Designing a minibinder for a NUDIX hydrolase

How does a helical protein grip a surface made largely of loops? This site on a NUDIX hydrolase from Streptosporangiaceae is rich in glycine and alanine, which offer little side chain to hold. Covering it also displaces water from polar backbone groups, and the binder has to repay that cost.

Target sequence: MTSGTPRGPPHTDPLGQGPGLDRDSFGHAAVANKGSGDDGSRRLLMVERSDGHGWAVPGGYVEPGEDPAHAAVRGLEEETGLTLGGVPWRVLPARYVPDPRASDEAWMVTVPSTVHLDPLPHGGLPAVAGADDTERAAWVRADIYIDLAAHLAAVYRGRVFAAHRAMLTEPLG

Starting minibinder, 79 residues: SNEEIVEGVEALQEAAYRVRGEDRKLLVELLRQINIYFYKPEKADAEGLERIIRMAREGASIEELLREARRFMEERRRR

A model of the two together, with the target as the first chain:
Amino acid sequence: MTSGTPRGPPHTDPLGQGPGLDRDSFGHAAVANKGSGDDGSRRLLMVERSDGHGWAVPGGYVEPGEDPAHAAVRGLEEETGLTLGGVPWRVLPARYVPDPRASDEAWMVTVPSTVHLDPLPHGGLPAVAGADDTERAAWVRADIYIDLAAHLAAVYRGRVFAAHRAMLTEPLG
Amino acid sequence: SNEEIVEGVEALQEAAYRVRGEDRKLLVELLRQINIYFYKPEKADAEGLERIIRMAREGASIEELLREARRFMEERRRR
């Protein structure tokens, strides 16, 4: 039974056709906190999905007239309450991810934005809490992927949302 | 002290999970303002936020915290 595995992204990108990607575009906000808290580990802000599919990178679907970097920041604020002004966001190249709403062969495009925050003056982490459409927001150990997955399992009985695993195994910058 | 600030913010975060709906949205918005204050402090906002953080650390009830959060938001809108 091989029908349940989604196919890879389309091969029709030699001309850089942007218009077809706007319908299913997403912006992810990867927010890391350098050397934070009591153990010095890098922390990554994550949210627990309300649909039970696990912990994901915050973000938002692109709305009409919105670029994906703006959608990422908007989604971050809506899902976690974290508002960041004047921080050095870095926008990464667009990539394909499985569409969690899709039946079989759909992919969507995401444009990740990353930032690495300096520690706060009081030594703690920025205040976050899950919004109505997320169960929880939390700063998760993220020096390496194995630490992240173990943190979610041990502390929250949670798992990484499968569609975001590839993105989370890559260096954050 | 820094430890007192951290304790108060943690108490506010926990309080947000004890409410739902519009009350939860209010506390999440308060946490948003606290983050703005820590990254770019403003004198007028700082006093109100520091008071609420202290109230949370000292064990103020959720009803008291919601009332103070509403008052803070109303004062911010008038500016």
């Amino acid at each position: 039974m091989t029908s349940g595995t989604p196919r890879g992204p389309p091969h029709t990108d030699p001309l850089g056709q942007g218009p077809g990607l706007d319908r299913d575009s997403f912006g992810h906000a990867a927010v890391a906190n350098k050397g934070s808290g009591d153990d010095g580990s890098r922390r990554l802000l994550m949210v627990e999905r309300s649909d039970g599919h696990g912990w994901a990178v915050p973000g938002g679907y692109v709305e009409p007239g919105e670029d994906p970097a703006h959608a990422a920041v908007r989604g971050l604020e809506e899902e976690t309450g974290l508002t960041l002004g004047g921080v050095p966001w870095r926008v990464l190249p667009a990539r394909y991810v499985p569409d969690p709403r899709a039946s079989d062969e759909a992919w969507m495009v995401t444009v990740p934005s990353t930032v690495h925050l300096d520690p706060l003056p009081h030594g703690g982490l920025p205040a976050v809490a899950g919004a109505d459409d997320t169960e929880r927001a939390a700063w998760v150990r993220a020096d390496i992927y194995i630490d992240l997955a173990a943190h979610l399992a041990a502390v929250y009985r949670g798992r990484v949302f499968a569609a975001h695993r590839a993105m989370l195994t890559e260096p954050l910058g | 002290s820094n430890e007192e600030i951290v304790e108060g913010v943690e108490a506010l975060q926990e309080a947000a999970y004890r409410v739902r709906g519009e009350d939860r949205k209010l506390l999440v918005e308060l946490l948003r303002q606290i983050n703005i204050y820590f990254y770019k402090p403003e004198k007028a906002d700082a006093e109100g936020l520091e008071r609420i953080i202290r109230m949370a650390r000292e064990g103020a009830s959720i009803e008291e915290l919601l009332r103070e959060a509403r008052r803070f938001m109303e004062e911010r809108r008038r500016r």

Every structure and outcome here is a computed view of the interface, with no laboratory measurement behind it. Each design alters the current lead, the best binder so far. Substitutions are always in the binder, and residues numbered 80 or above belong to the target.

The binder's Leu31, on its second helix, rests against the target's Ala127. What happens when L31I moves the side chain's branch point?

Prediction: The substitution is harmful, and the binder cannot be placed reliably. The original contact does not explain why.

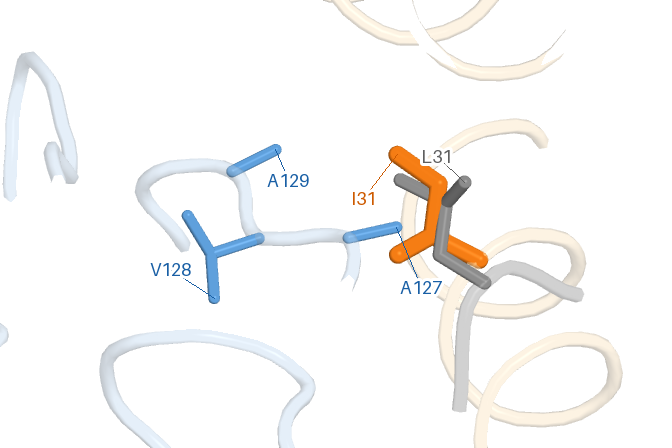
L31I near Ala127, Val128 and Ala129, with the old side chain gray, the new one orange and target residues blue. These views use one predicted model apiece and draw its polar contacts as dashes; a bond that most other predictions lack is treated as absent in the text.

Ile5 touches His122, Ala16 grazes Ala129, Arg24 hydrogen-bonds to the Gly130 backbone, and Leu31 meets Ala127. How do I5V, A16F, R24H and L31F fare together?

Prediction: This is expected to be a far weaker binder, with no dependable pose. The phenylalanines may crowd the loop, or histidine may fall short of Gly130.

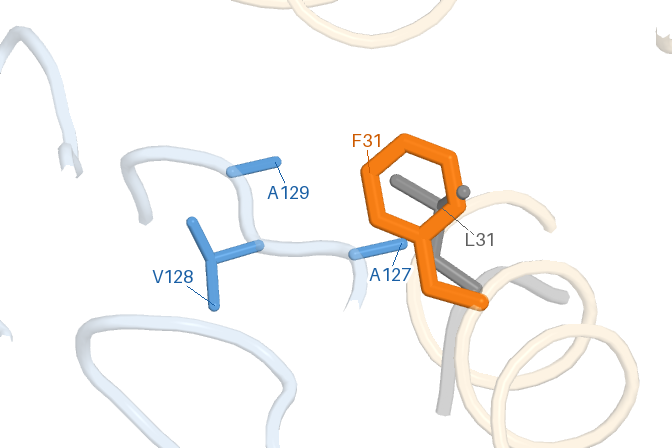
L31F beside the target's Ala127, Val128 and Ala129.

Lys40, in a binder loop, only brushes Gly85 and Gly86. Does removing its charge with K40M matter?

Prediction: The design comes out behind, and its placement is uncertain. Such faint contacts offer no clear reason.

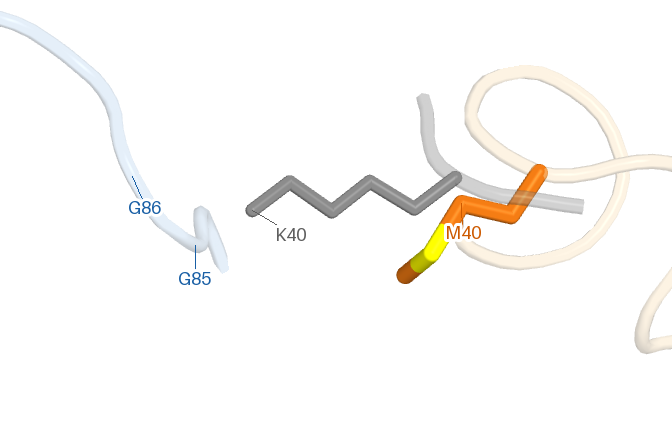
K40M beside the target's Gly85 and Gly86.

Tyr17, on the first helix, lies against Ala129 and Arg136 and hydrogen-bonds to the backbone of Gly130 and Ala137. Leu31 covers Ala127, and Tyr39 meets Leu120 and Pro126. What follows from Y17W, L31D and Y39N?

Prediction: The modelled interface deteriorates sharply, leaving no trustworthy arrangement. Losing Tyr17's hydroxyl, burying a carboxylate and removing Tyr39's ring could each contribute.

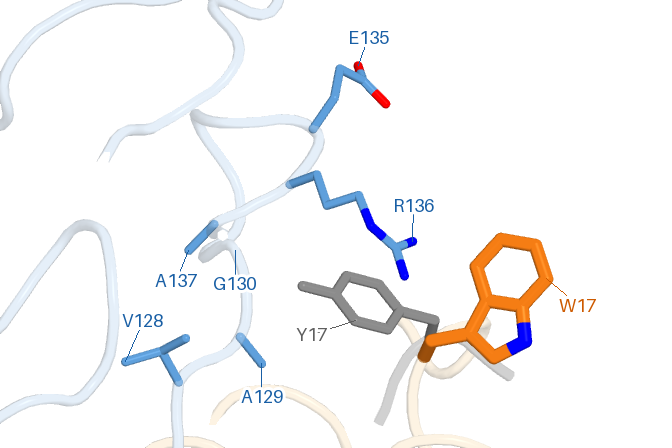
Y17W laid onto the earlier pose, near the target's Ala129, Gly130, Arg136 and Ala137.

Ile5 and Val6 both contact His122, Arg24 bonds to Gly130, and Arg32 leans on Gly81 and Thr83. What about I5T, V6N, R24Y and R32K?

Prediction: Computed affinity is far lower, and no convincing complex emerges. Less nonpolar cover for His122 or the loss of Arg24's hydrogen bond may be responsible. The starting design remains the current lead.

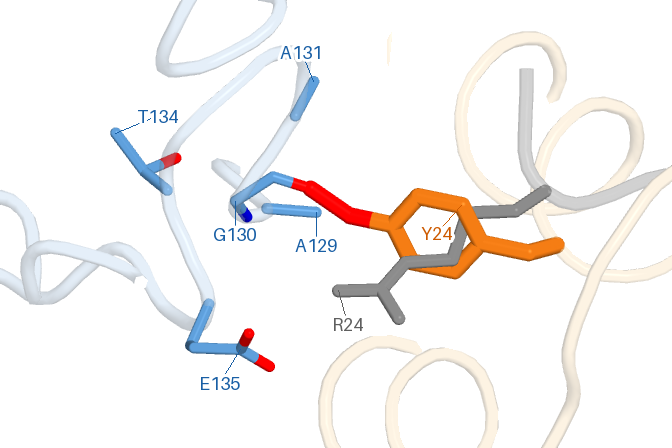
R24Y near the target's Gly130, Ala131 and Thr134.

Ala16 just reaches Ala129, Leu27 has no lasting target contact, Leu31 sits on Ala127, and Lys40 skims Gly85 and Gly86. Where do A16V, L27M, L31I and K40N leave the binder?

Prediction: It comes out ahead and becomes the current lead. Val16 now presses on Ala129, and Ile31 meets Ala127 and Val128, while Met27 and Asn40 form no persistent target contacts. Closer nonpolar packing along the loop is a plausible reason, though no single substitution can take the credit. L31I is predicted to be harmful alone, so its effect may depend on its company.

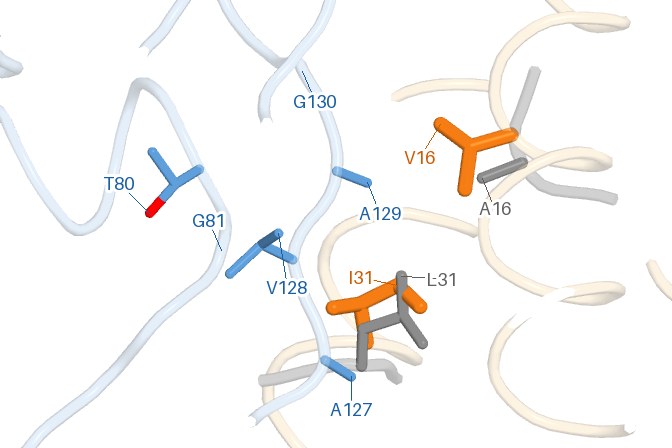
L31I and A16V along the target's Ala127, Val128 and Ala129.

In this lead, Asn35 on the second helix hydrogen-bonds to the backbone of Gly81 and Ala127 and touches Leu82 and Ala127. What does shortening it with N35S do?

Prediction: The modelled interface improves, and the substitution is kept. Ser35 still touches Leu82 but bonds to the Thr83 backbone. Elsewhere, Ile31 gains contact with Ala129, Arg32 with Gly81 and Ile34 with Ala127, suggesting that a smaller residue lets the helix settle closer.

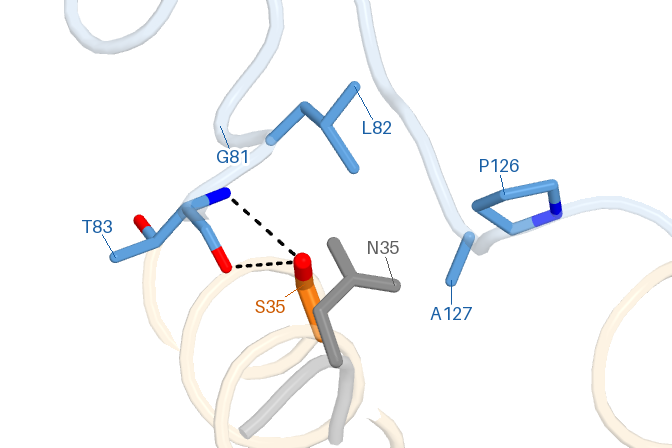
N35S among the target's Gly81, Leu82, Thr83 and Ala127.

Gln13 lies along Ala127 and Val128, bonding to the latter's backbone, and Glu14 forms a salt bridge with Arg136. Tyr17 bonds to Gly130 and Ala137, and Arg32 touches Gly81. What comes of Q13M, E14D, Y17F and R32K?

Prediction: A much weaker binder is expected, and its position is unresolved. Methionine and phenylalanine roughly preserve size but cannot reproduce those hydrogen bonds, a likely cost. The shorter aspartate may also struggle to reach Arg136.

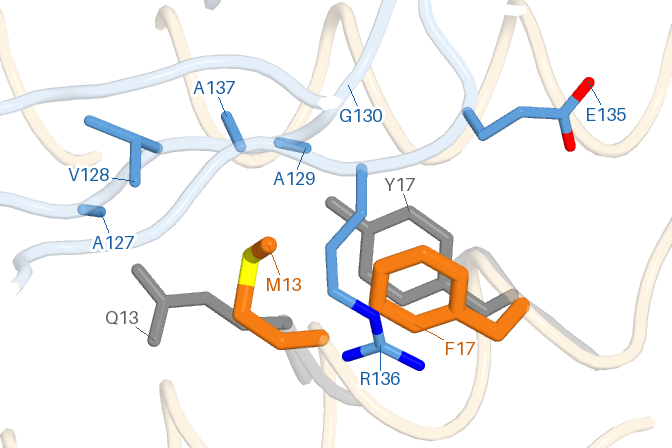
Y17F and Q13M laid onto the earlier pose, near the target's Val128, Gly130, Arg136 and Ala137.

Val28, on the second helix, contacts Ala131. How does the longer, more flexible side chain of V28M fare?

Prediction: Computed affinity is higher, making this the current lead. Met28 spans Thr80, Ala129, Gly130 and Ala131. Bridging these stretches of the target apparently outweighs Ile31's lost contact with Ala129 and Arg32's with Gly81.

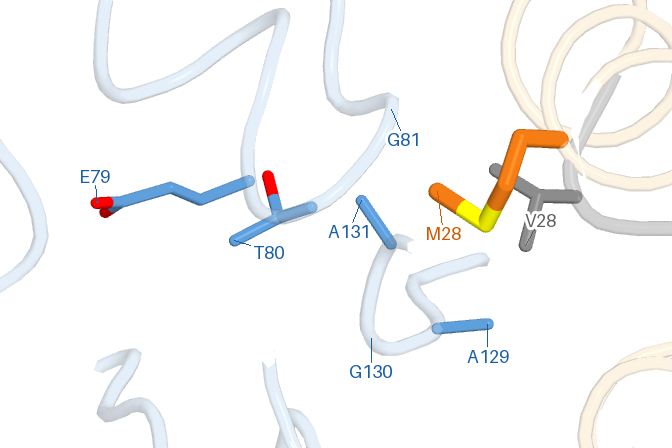
V28M with the target's Thr80, Ala129, Gly130 and Ala131.

Ser35 now nestles against Leu82 and Thr83, still bonding to the Thr83 backbone. What if S35E puts a carboxylate there?

Prediction: The substitution is very harmful, and the binder has no reliable placement. Glutamate is probably too long for this spot, and its charge would be costly to shield from water.

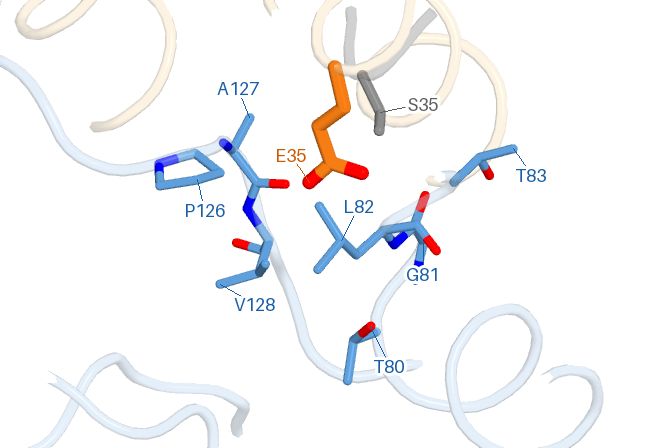
S35E laid onto the earlier pose, near the target's Leu82, Thr83 and Ala127.

Phe38, late in the second helix, lies against Leu120 and His122. What is the effect of F38R?

Prediction: The design falls far behind. Arg38 keeps Leu120 and gains a hydrogen bond to the Gly123 backbone, but loses His122. The new bond may not repay the cost of setting a charge against nonpolar leucine.

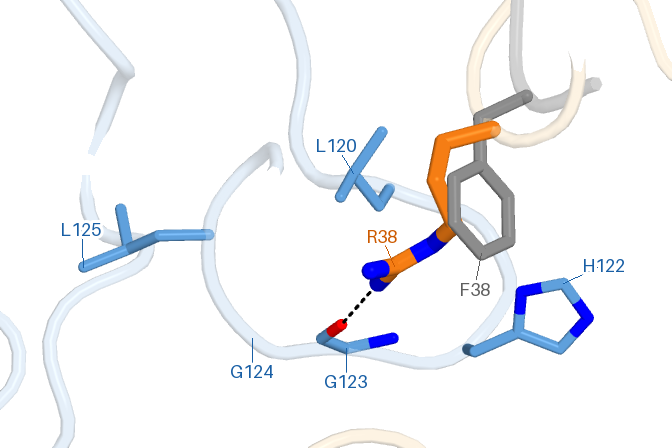
F38R near the target's Leu120, His122 and Gly123.

Ala44 sits in a binder loop without sustained target contact. Does adding a negative charge through A44E change anything?

Prediction: It is harmless but brings no clear gain, so the current lead stands. Glu44 does not engage the target either, and presumably stays in water.

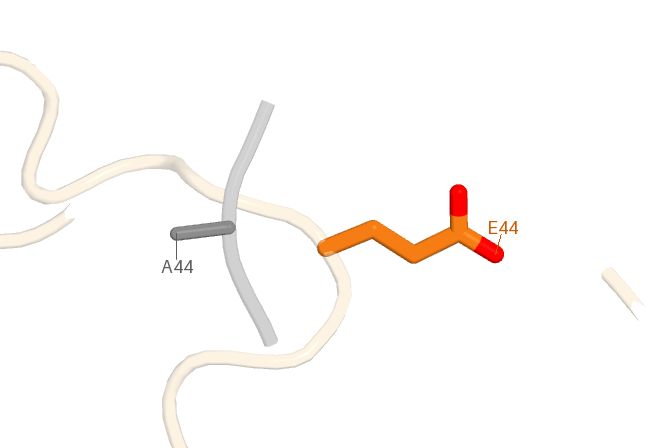
A44E, with the old binder laid onto the new pose and no target residue close enough to draw.

Ile5 touches His122, Phe38 meets Leu120 and His122, and Asn40 makes glancing contact with Leu84 and Gly85. How does the combination of I5H, F38T and N40L turn out?

Prediction: This is expected to be a stronger binder, and all three substitutions are carried forward. His5 retains His122, Thr38 keeps only Leu120, and Leu40 settles against Gly85. That last contact may help, but the effects cannot be separated, and the earlier K40M warns that nonpolar character alone need not suffice.

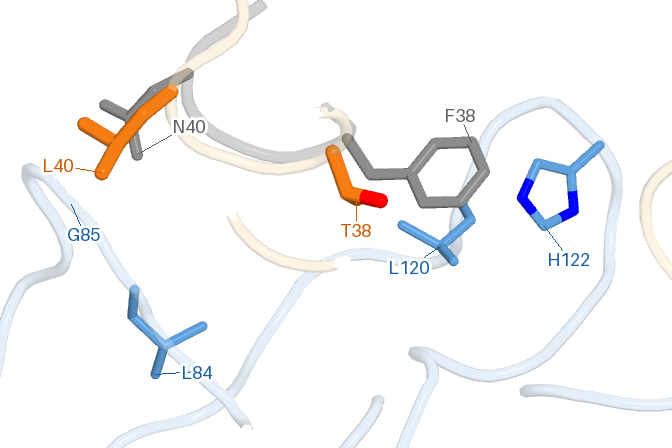
F38T and N40L with the target's Leu84, Gly85, Leu120 and His122.

Gln13, on the first helix, touches Val128 and hydrogen-bonds to its backbone. What happens when Q13N keeps the amide but removes a methylene?

Prediction: The modelled interface deteriorates greatly. Asn13 only skims Ala127, Val128 and Ala129, while Arg24 loses a backbone bond to Ala131 and Thr38 parts from Leu120. The amide seems to need glutamine's reach, without which the wider interface may shift.

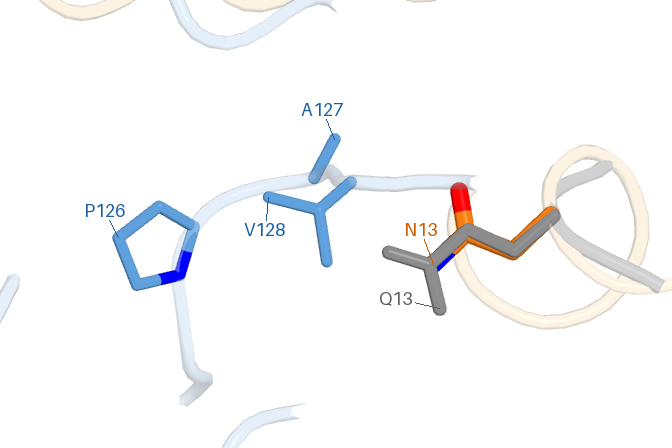
Q13N beside the target's Pro126, Ala127 and Val128.

Ile31 rests on Ala127 and Val128. What does removing a carbon here, with I31V, do?

Prediction: Computed affinity is about the same, and isoleucine stays. Val31 holds the same partners, and Gln13 gains contact with Ala127, so the extra carbon appears dispensable.

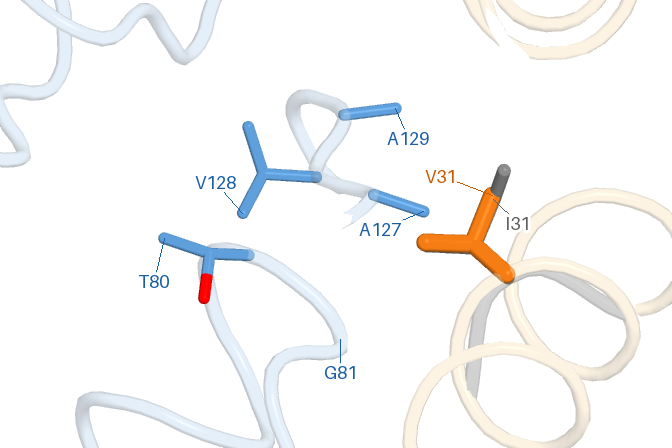
I31V near the target's Ala127, Val128 and Ala129.

Asn2, at the start of the first helix, touches His122. How does N2T compare?

Prediction: The design comes out roughly level, leaving the current lead unchanged. Thr2 also meets His122, suggesting that this contact does not require an amide.

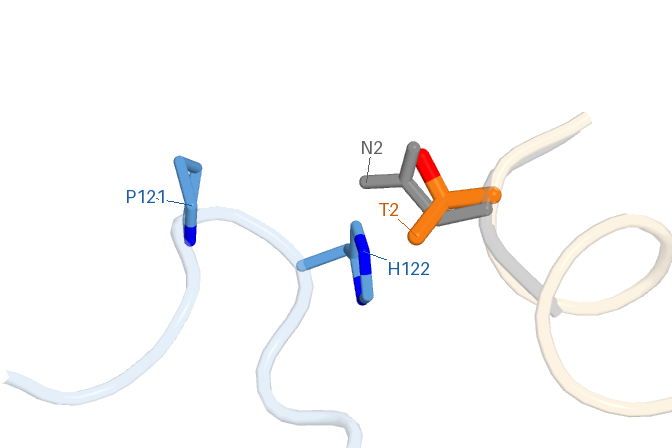
N2T beside the target's Pro121 and His122.

The best design overall carries I5H, A16V, L27M, V28M, L31I, N35S, F38T and K40L relative to the start. It is predicted to be a far stronger binder, with a confidently modelled interface.

Final sequence: SNEEHVEGVEALQEAVYRVRGEDRKLMMELIRQISIYTYLPEKADAEGLERIIRMAREGASIEELLREARRFMEERRRR

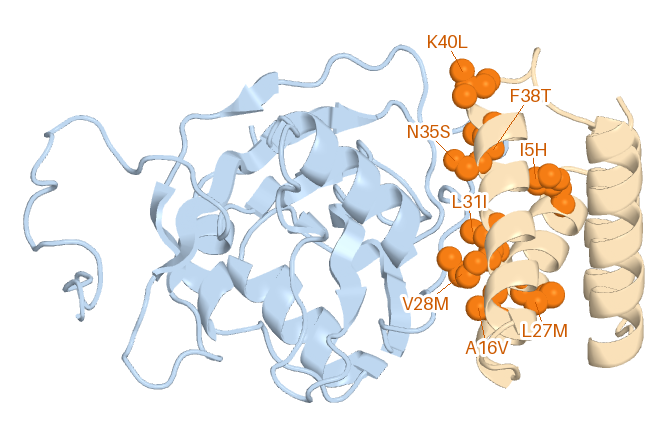
The final complex, with the target pale blue, the binder pale orange and side chains that differ from the start as orange spheres.

What, then, does this target want? The predictions favor polar side chains that reach its exposed backbone: Gln13 to Val128, Tyr17 to Gly130 and Ala137, Arg24 to Gly130, Ala131 and Thr134, and Ser35 to Thr83. Glu14 adds a salt bridge to Arg136. Single substitutions support glutamine's length at 13 and serine's compactness at 35, whereas positions 14, 17 and 24 are varied only in groups.

Around these bonds, the predictions favor mostly nonpolar cover: a long methionine at 28, valine at 16, and isoleucine or valine at 31, with the clearest evidence for Met28. His5 and Val6 meet His122, Thr38 and Tyr39 cover Leu120, and Leu40 reaches Gly85. Positions 2 and 44 tolerate the substitutions tried.

The predictions argue against shortening Gln13 and against long, charged residues at 35 or 38. More tentatively, they discourage stripping the hydrogen-bonding groups from Tyr17 and Arg24 or placing aromatic rings at 16 and 31.